Our target was the Spo0E like sporulation regulatory protein from Methylomusa anaerophila, or possibly one domain of it: MLLILYLQVVFKESVILTMEKLQLLERIHKLASIVHSEDLKDFNLTEESIQEIRKALDALTEKYITCYC

Our starting design was a minibinder of 93 residues: QERKIKRLIDLAFLIFEEAFEAVKEAKSGSSSKAVEQRIIRNGNTLIQILRNLRKEFKEEGEEEEYREFISTYNSFSDEKKKIFLHFFLKALQ

Computed backbone of the complex, before any changes:
């Protein structure tokens, strides 16, 4: 019984960590797709806003490397 | 090929997530000038995106895209909805 409870806790934590990793990758993928698209030019954004969007991609990428690599 | 308005919707929510994470950091007692500046900069960027999204909805929006936007908003916790509405209402000004 105690071993089963321990395995259930370990498995749940592993699944949660995997889901968090995949969610971060999905955010990075979506943001990178937008940043590298020609659509960004058509969104009528200031250069300052475009730079903040690029910084957000860099920050998410660094977070992924730090937390999961 | 995805429509540009859908990409703009995705961008709005991606930047909102960054702003929301910074707001949570400030509330947790980890507040600093750097965290406050991230809230201001991400918030201003989000407001600009939402203003452009409002224009795109008015000009080219379809019901499916509007429903997607509302559905995503409705999926938020009450705290998250309140913070999103703050930025959305500023974008209407």
């Amino acid at each position: 019984m105690l071993l089963i409870l321990y395995l259930q806790v370990v498995f749940k934590e592993s699944v949660i960590l995997t889901m968090e990793k995949l969610q971060l990758l999905e955010r990075i993928h979506k943001l990178a797709s937008i940043v590298h698209s020609e659509d960004l030019k058509d969104f009528n954004l200031t250069e300052e806003s475009i730079q903040e969007i690029r910084k957000a991609l860099d920050a998410l990428t660094e977070k992924y490397i730090t937390c999961y690599c | 090929q995805e429509r540009k308005i859908k990409r703009l919707i995705d961008l709005a929510f991606l930047i909102f997530e960054e702003a929301f994470e910074a707001v949570k950091e400030a509330k947790s007692g980890s507040s600093s000038k750097a965290v406050e500046q991230r809230i201001i900069r991400n918030g201003n960027t989000l407001i600009q995106i939402l203003r452009n999204l409002r224009k795109e909805f008015k000009e080219e929006g379809e019901e499916e895209e509007y429903r997607e936007f509302i559905s995503t908003y409705n999926s938020f916790s009450d705290e998250k909805k309140k913070i999103f509405l703050h930025f959305f209402l500023k974008a209407l000004q």

The site ran from the target's helical Arg27, Leu31 and Ile34, through Asp39, Phe43 and a loop spanning Asn44 to Thr46, to helical Ser49, Glu52 and Ile53. The binder faced it with its first two helices. Every structure here was computed, and every binding outcome was judged from those predicted interfaces rather than measured.

## Trial 1

With I15Y and R41N, the binder was predicted to grip the target worse. Ile15, on its first helix, had rested against target Ile53, and Arg41, on the second, against target Glu52. A bulky ring or a shortened reach could have hurt, but the variant had no reliable placement to tell us which.

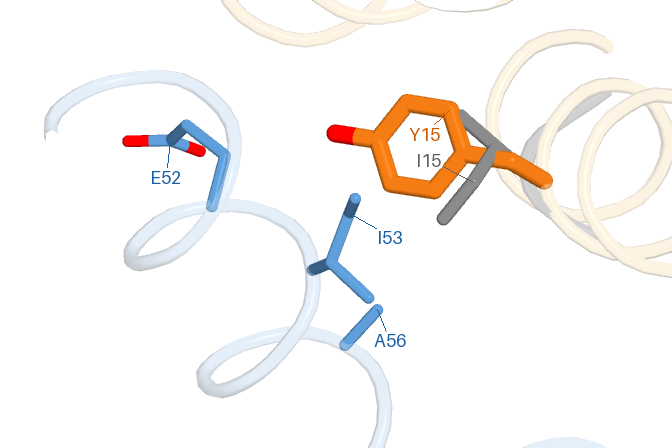
I15Y near target Glu52, Ile53 and Ala56, with the old side chain gray, the new one orange and target residues blue. Dashes in these pictures mark polar contacts in a single prediction; a bond that most other predictions lack is treated as absent in the text.

## Trial 2

Predicted affinity following K4A and Q48A turned out lower. On the first helix, Lys4 had formed a salt bridge with target Asp42; on the second, Gln48 had hydrogen-bonded to target Thr46 and Ser49. Alanine side chains can do neither, a plausible explanation, although the bound arrangement was uncertain.

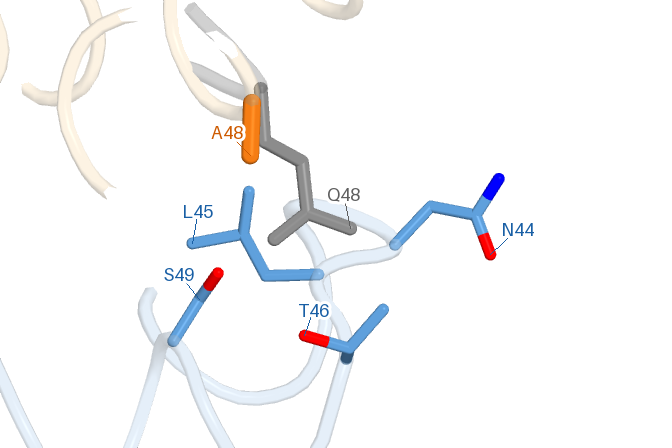
Q48A beside target Asn44, Leu45, Thr46 and Ser49.

## Trial 3

Modeling suggested that, upon I49M, the binder lost affinity for the target. Ile49, on the second helix, had only grazed target Leu45 and Ile53. The longer, more flexible methionine gave no dependable complex, and such light contacts did not explain why.

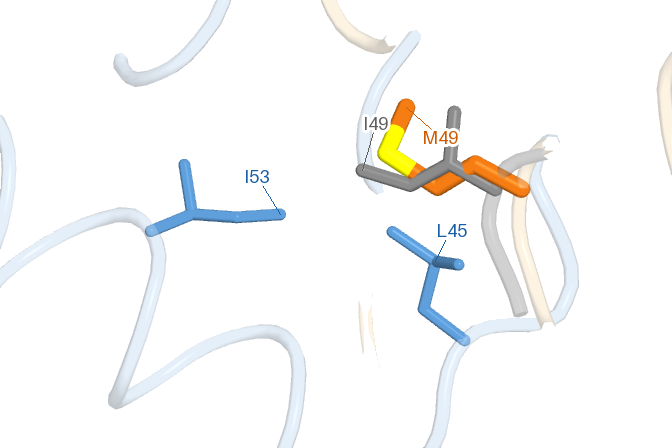
I49M near target Leu45 and Ile53.

## Trial 4

The variant with L8Y and R41Q showed a predicted loss in affinity. Leu8, on the first helix, had leaned on target Phe43, where tyrosine may have been too large. But the binder also gave up the charge of Arg41 near target Glu52, and without a trustworthy structure the cause stayed open.

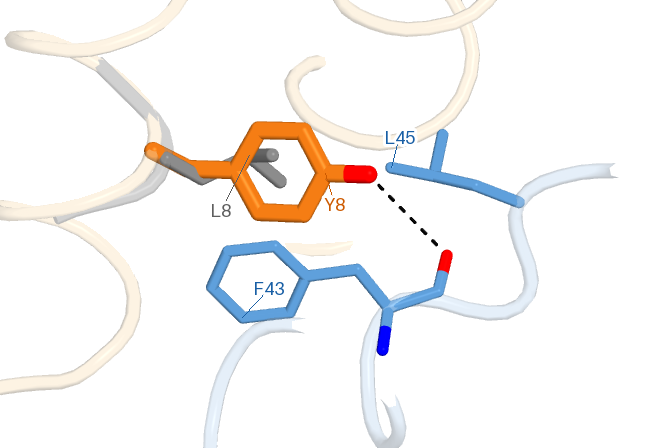
L8Y near target Phe43 and Leu45.

## Trial 5

Binding after Q48D and E65I was predicted to be much stronger. Asp48 kept glutamine's hydrogen bonds to target Ser49 and Thr46, including the Thr46 backbone. Binder Ile49 settled against target Leu45, while binder Asn52 lost a hydrogen bond to the target's Phe43 backbone.

A short carboxylate is a good acceptor for hydroxyls and backbone amides, so it may have suited this loop. Still, position 65, on the third helix, changed too, and despite having no lasting target contact it could have contributed. Both substitutions were carried forward.

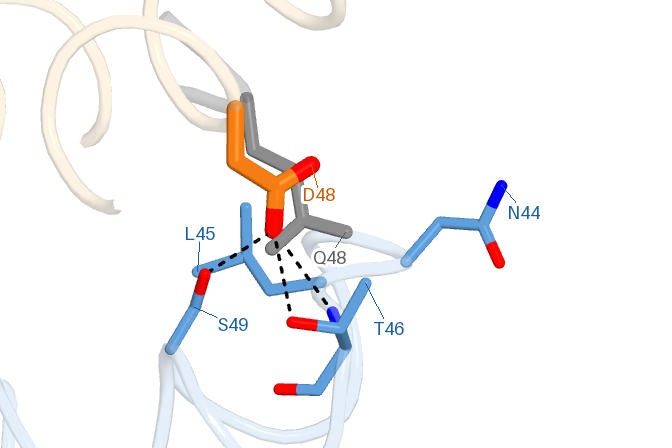
Q48D with target Asn44, Leu45, Thr46 and Ser49.

## Trial 6

With K4H and E18F, the binder was expected to grip the target worse than the best design so far. His4 touched target Asp42 and Phe43 but lacked lysine's hydrogen bond to the Asp42 backbone. Further along the first helix, Phe18 lay against target Ala56 and Leu60, giving up glutamate's salt bridge to target Arg27. Either substitution could have been responsible.

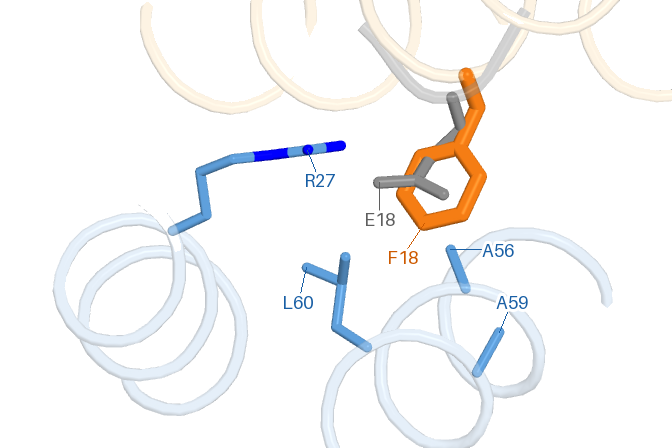
E18F among target Arg27, Ala56, Ala59 and Leu60.

## Trial 7

Computed affinity following E18S and K24M turned out higher. Ser18 also gave up the bridge to target Arg27, merely brushing that residue and target Ala56. Position 24, on the same helix, had no consistent target contact before or after. The contacts did not explain the gain, but the bridge was evidently dispensable here. We kept both substitutions.

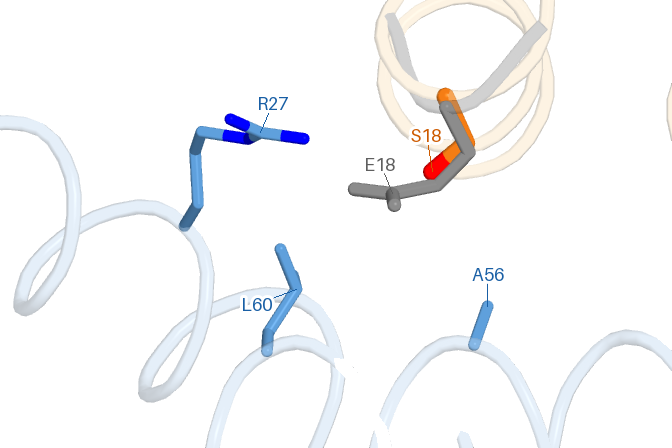
E18S near target Arg27, Ala56 and Leu60.

## Trial 8

Modeling suggested that, upon I49V and K55L, the binder lost a great deal of affinity. Valine still touched target Leu45, as isoleucine had, and the binder's position 55, also on the second helix, stayed clear of the target. Losing a methyl group may have loosened the fit, but the contacts offered no clear cause.

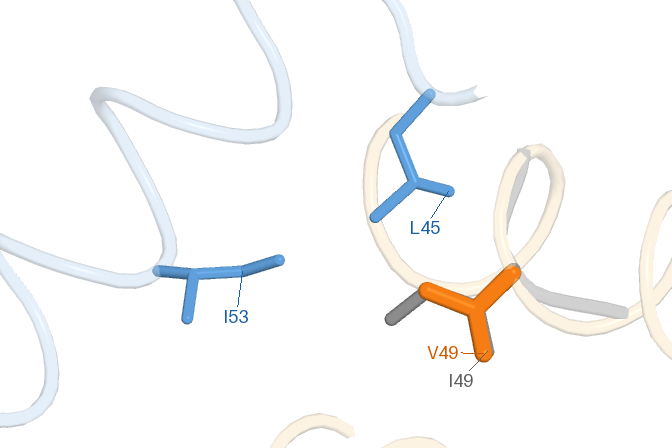
I49V beside target Leu45 and Ile53.

## Trial 9

The variant with L11V and R41E showed a large predicted loss in affinity. Leu11, in the middle of the first helix, had spanned target Ile34, Phe43 and Ile53; the shorter valine no longer reached Phe43. Meanwhile, Glu41 replaced arginine's salt bridge to target Glu52 with a meeting of like charges. Both looked costly, and new salt bridges from binder Arg3 and Lys4 to target Asp39 and Asp42 did not compensate.

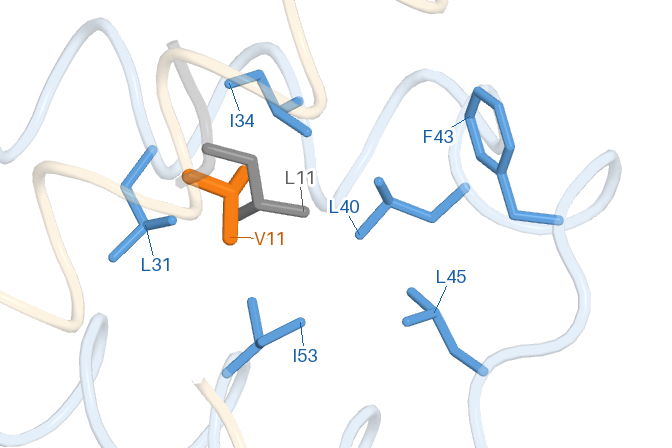
L11V among target Leu31, Ile34, Leu40, Phe43, Leu45 and Ile53.

## Trial 10

Binding after L14T and I15Q was predicted to be much weaker. Leu14, on the first helix, had covered target Arg27, Lys30 and Leu31, whereas threonine reached only Leu31. Gln15 still met target Ile53, but now offered a polar amide to a hydrocarbon. Together, they probably thinned the hydrophobic contact.

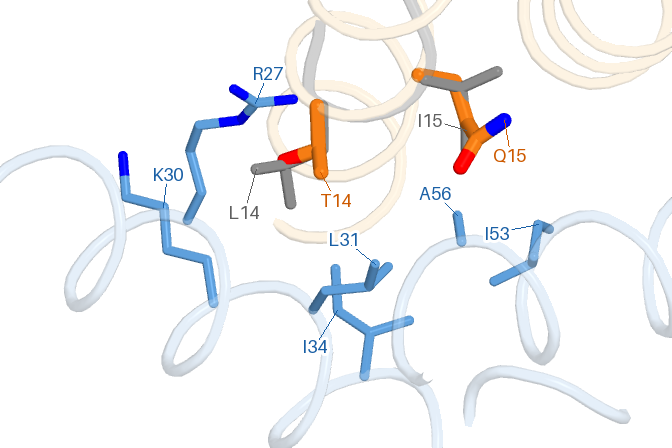
L14T and I15Q facing target Arg27, Lys30, Leu31, Ile34, Ile53 and Ala56.

## Trial 11

With D48A, the modeled binder gripped the target far worse. Alanine made none of aspartate's hydrogen bonds to target Thr46 and Ser49, and only skimmed target Leu45 and Ser49. Binder Asn52 also stopped nestling against target Asn44. This substitution came alone, so it was good evidence that position 48 anchored the binder at the loop.

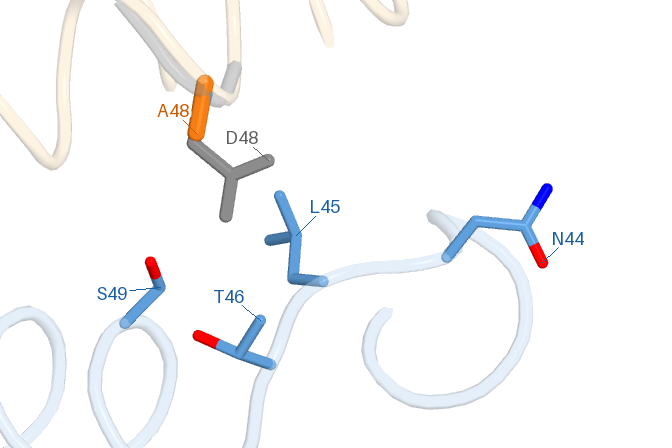
D48A beside target Asn44, Leu45, Thr46 and Ser49.

## Trial 12

Predicted affinity following I49Y turned out far lower. Ile49 had sat against target Leu45, and with tyrosine no convincing bound structure emerged. Taken with methionine and valine, this hinted at a space that suited isoleucine's particular shape.

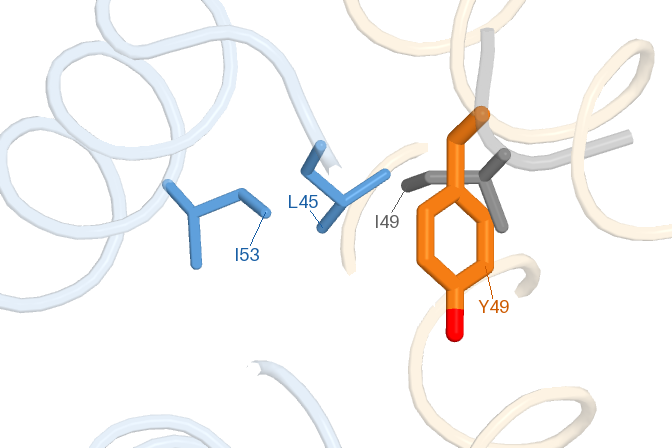
I49Y near target Leu45 and Ile53.

## Trial 13

Modeling suggested that, upon R7L and N52L, the binder lost much of its affinity. On the first helix, Leu7 touched target Asp39 and Phe43 but could not keep arginine's salt bridge to Asp39. On the second, Leu52 touched target Asn44 and Leu45 but lost asparagine's hydrogen bond to the Asn44 backbone. Binder Lys4 lost its hold on target Asp42 as well. Added nonpolar contact apparently could not repay these polar losses, even with binder Arg3 now pairing with target Asp39.

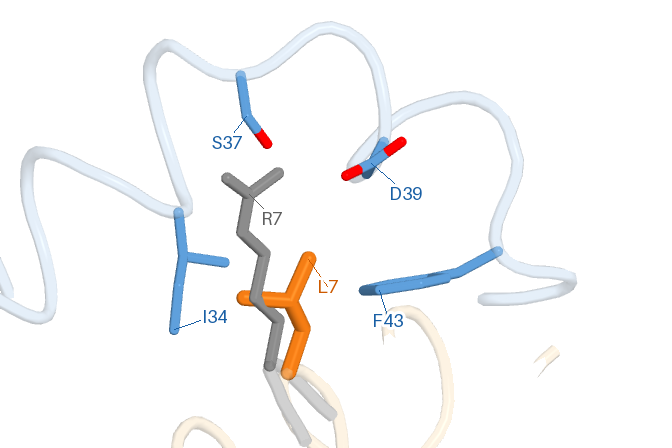
R7L near target Ile34, Ser37, Asp39 and Phe43.

## Trial 14

Variant E21W, modeled against the target, showed a loss in affinity. Glu21, on the first helix, had formed a salt bridge with target Arg27, and tryptophan found no stable contact in its place. With Glu18 already gone, this remaining acidic partner for the arginine seemed to matter.

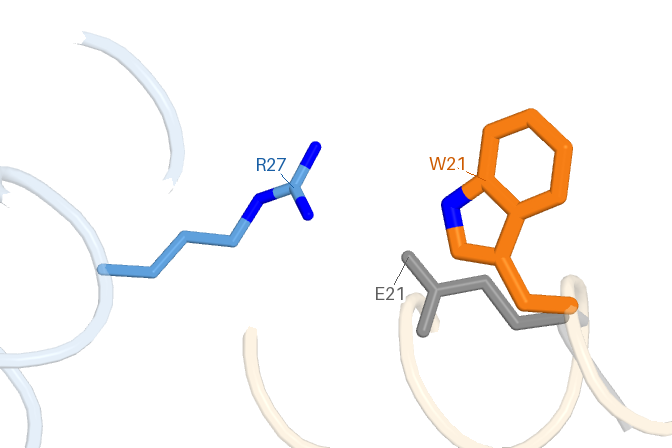
E21W near target Arg27.

## Trial 15

Binding after L14Y was predicted to be much weaker. Leucine had fitted against target Leu31 and the hydrocarbon stems of target Arg27 and Lys30. A rigid ring may have crowded that spot, although the variant could not be placed well enough to see.

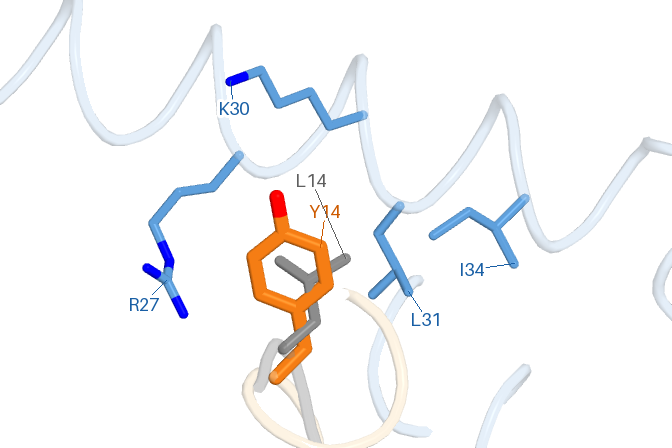
L14Y near target Arg27, Lys30, Leu31 and Ile34.

## Trial 16

With T45V and F57M, both on the second helix, the binder was predicted to grip the target worse. Val45 touched target Ser49, Glu52 and Ile53, just as threonine had, and position 57 had no regular target contact either way. The hydroxyl may have suited those partly polar neighbors, or Phe57 may have supported the binder's fold; the contacts could not say.

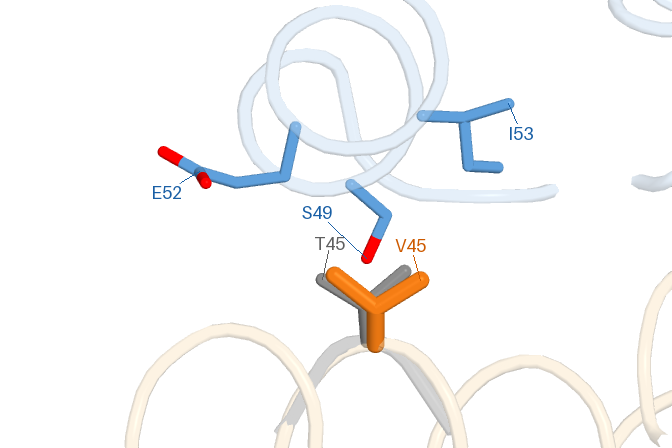
T45V against target Ser49, Glu52 and Ile53.

## Trial 17

Computed affinity following E17L turned out higher. Glu17, on the first helix, had hardly reached target Arg27, whereas leucine lay against it. Arginine has a long nonpolar stem, and leucine probably helped cover it while binder Glu21 supplied the opposite charge. This substitution was carried forward.

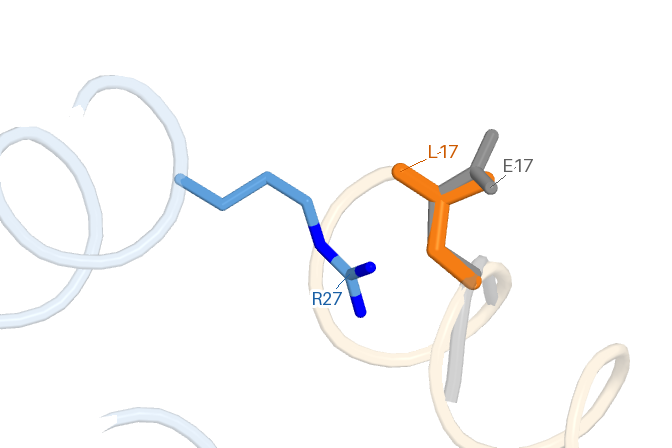
E17L beside target Arg27.

## Trial 18

Modeling suggested that, upon L14E, the binder lost affinity for the target. Glutamate kept touching target Arg27 and Lys30 and gained a salt bridge to Arg27, but it lost contact with target Leu31. As threonine and tyrosine had also hinted, this position seemed to call for a nonpolar side chain of leucine's size.

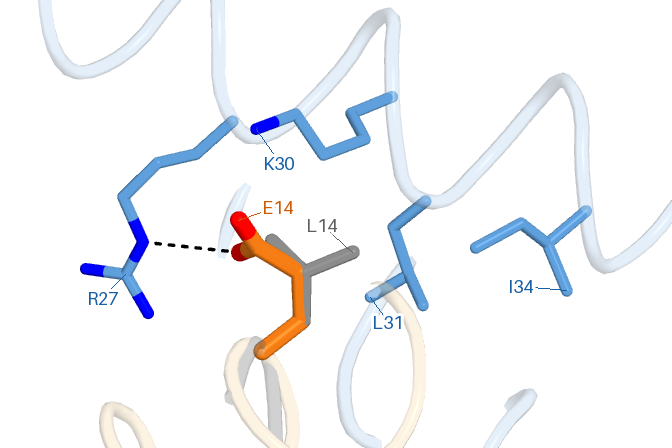
L14E among target Arg27, Lys30, Leu31 and Ile34.

## What this target wants

The best design overall came from trial 17 and carried E17L, E18S, K24M, Q48D and E65I. It had a confidently modeled interface and was predicted to bind far better than the start.

Here is its sequence: QERKIKRLIDLAFLIFLSAFEAVMEAKSGSSSKAVEQRIIRNGNTLIDILRNLRKEFKEEGEEEIYREFISTYNSFSDEKKKIFLHFFLKALQ

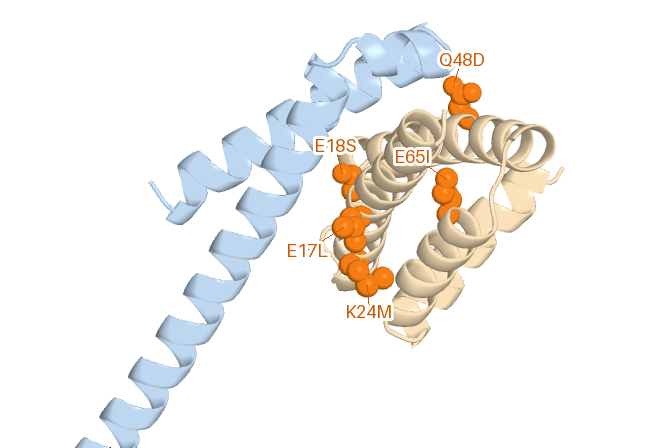
The whole final complex, with the target pale blue, the binder pale orange and side chains that differ from the start as orange spheres.

So what did the predictions favor? In the middle, they favored aliphatic side chains: binder Leu8, Leu11, Leu14 and Ile15 over target Leu31, Ile34, Phe43 and Ile53, and binder Ile49 against target Leu45. Variants with tyrosine there lost a reliable fit, and those with smaller or more polar residues also fared worse. Positions 14 and 49 gave the clearest evidence, because each was changed alone.

At the target's loop, the predictions favored a hydrogen-bond acceptor at binder position 48, with aspartate meeting target Thr46 and Ser49 in the best designs. At target Arg27, they favored a division of labor, with binder Leu17 against the side chain and Glu21 pairing with its charge. They also leaned toward keeping binder Lys4, Arg7 and Arg41 opposite target Asp42, Asp39 and Glu52, along with polar Thr45 and Asn52 on the binder, though these were only changed in pairs.

The things to avoid, by these predictions, were bulky rings in the close-fitting center, alanine at the loop anchor, and a salt bridge bought at the price of hydrophobic contact.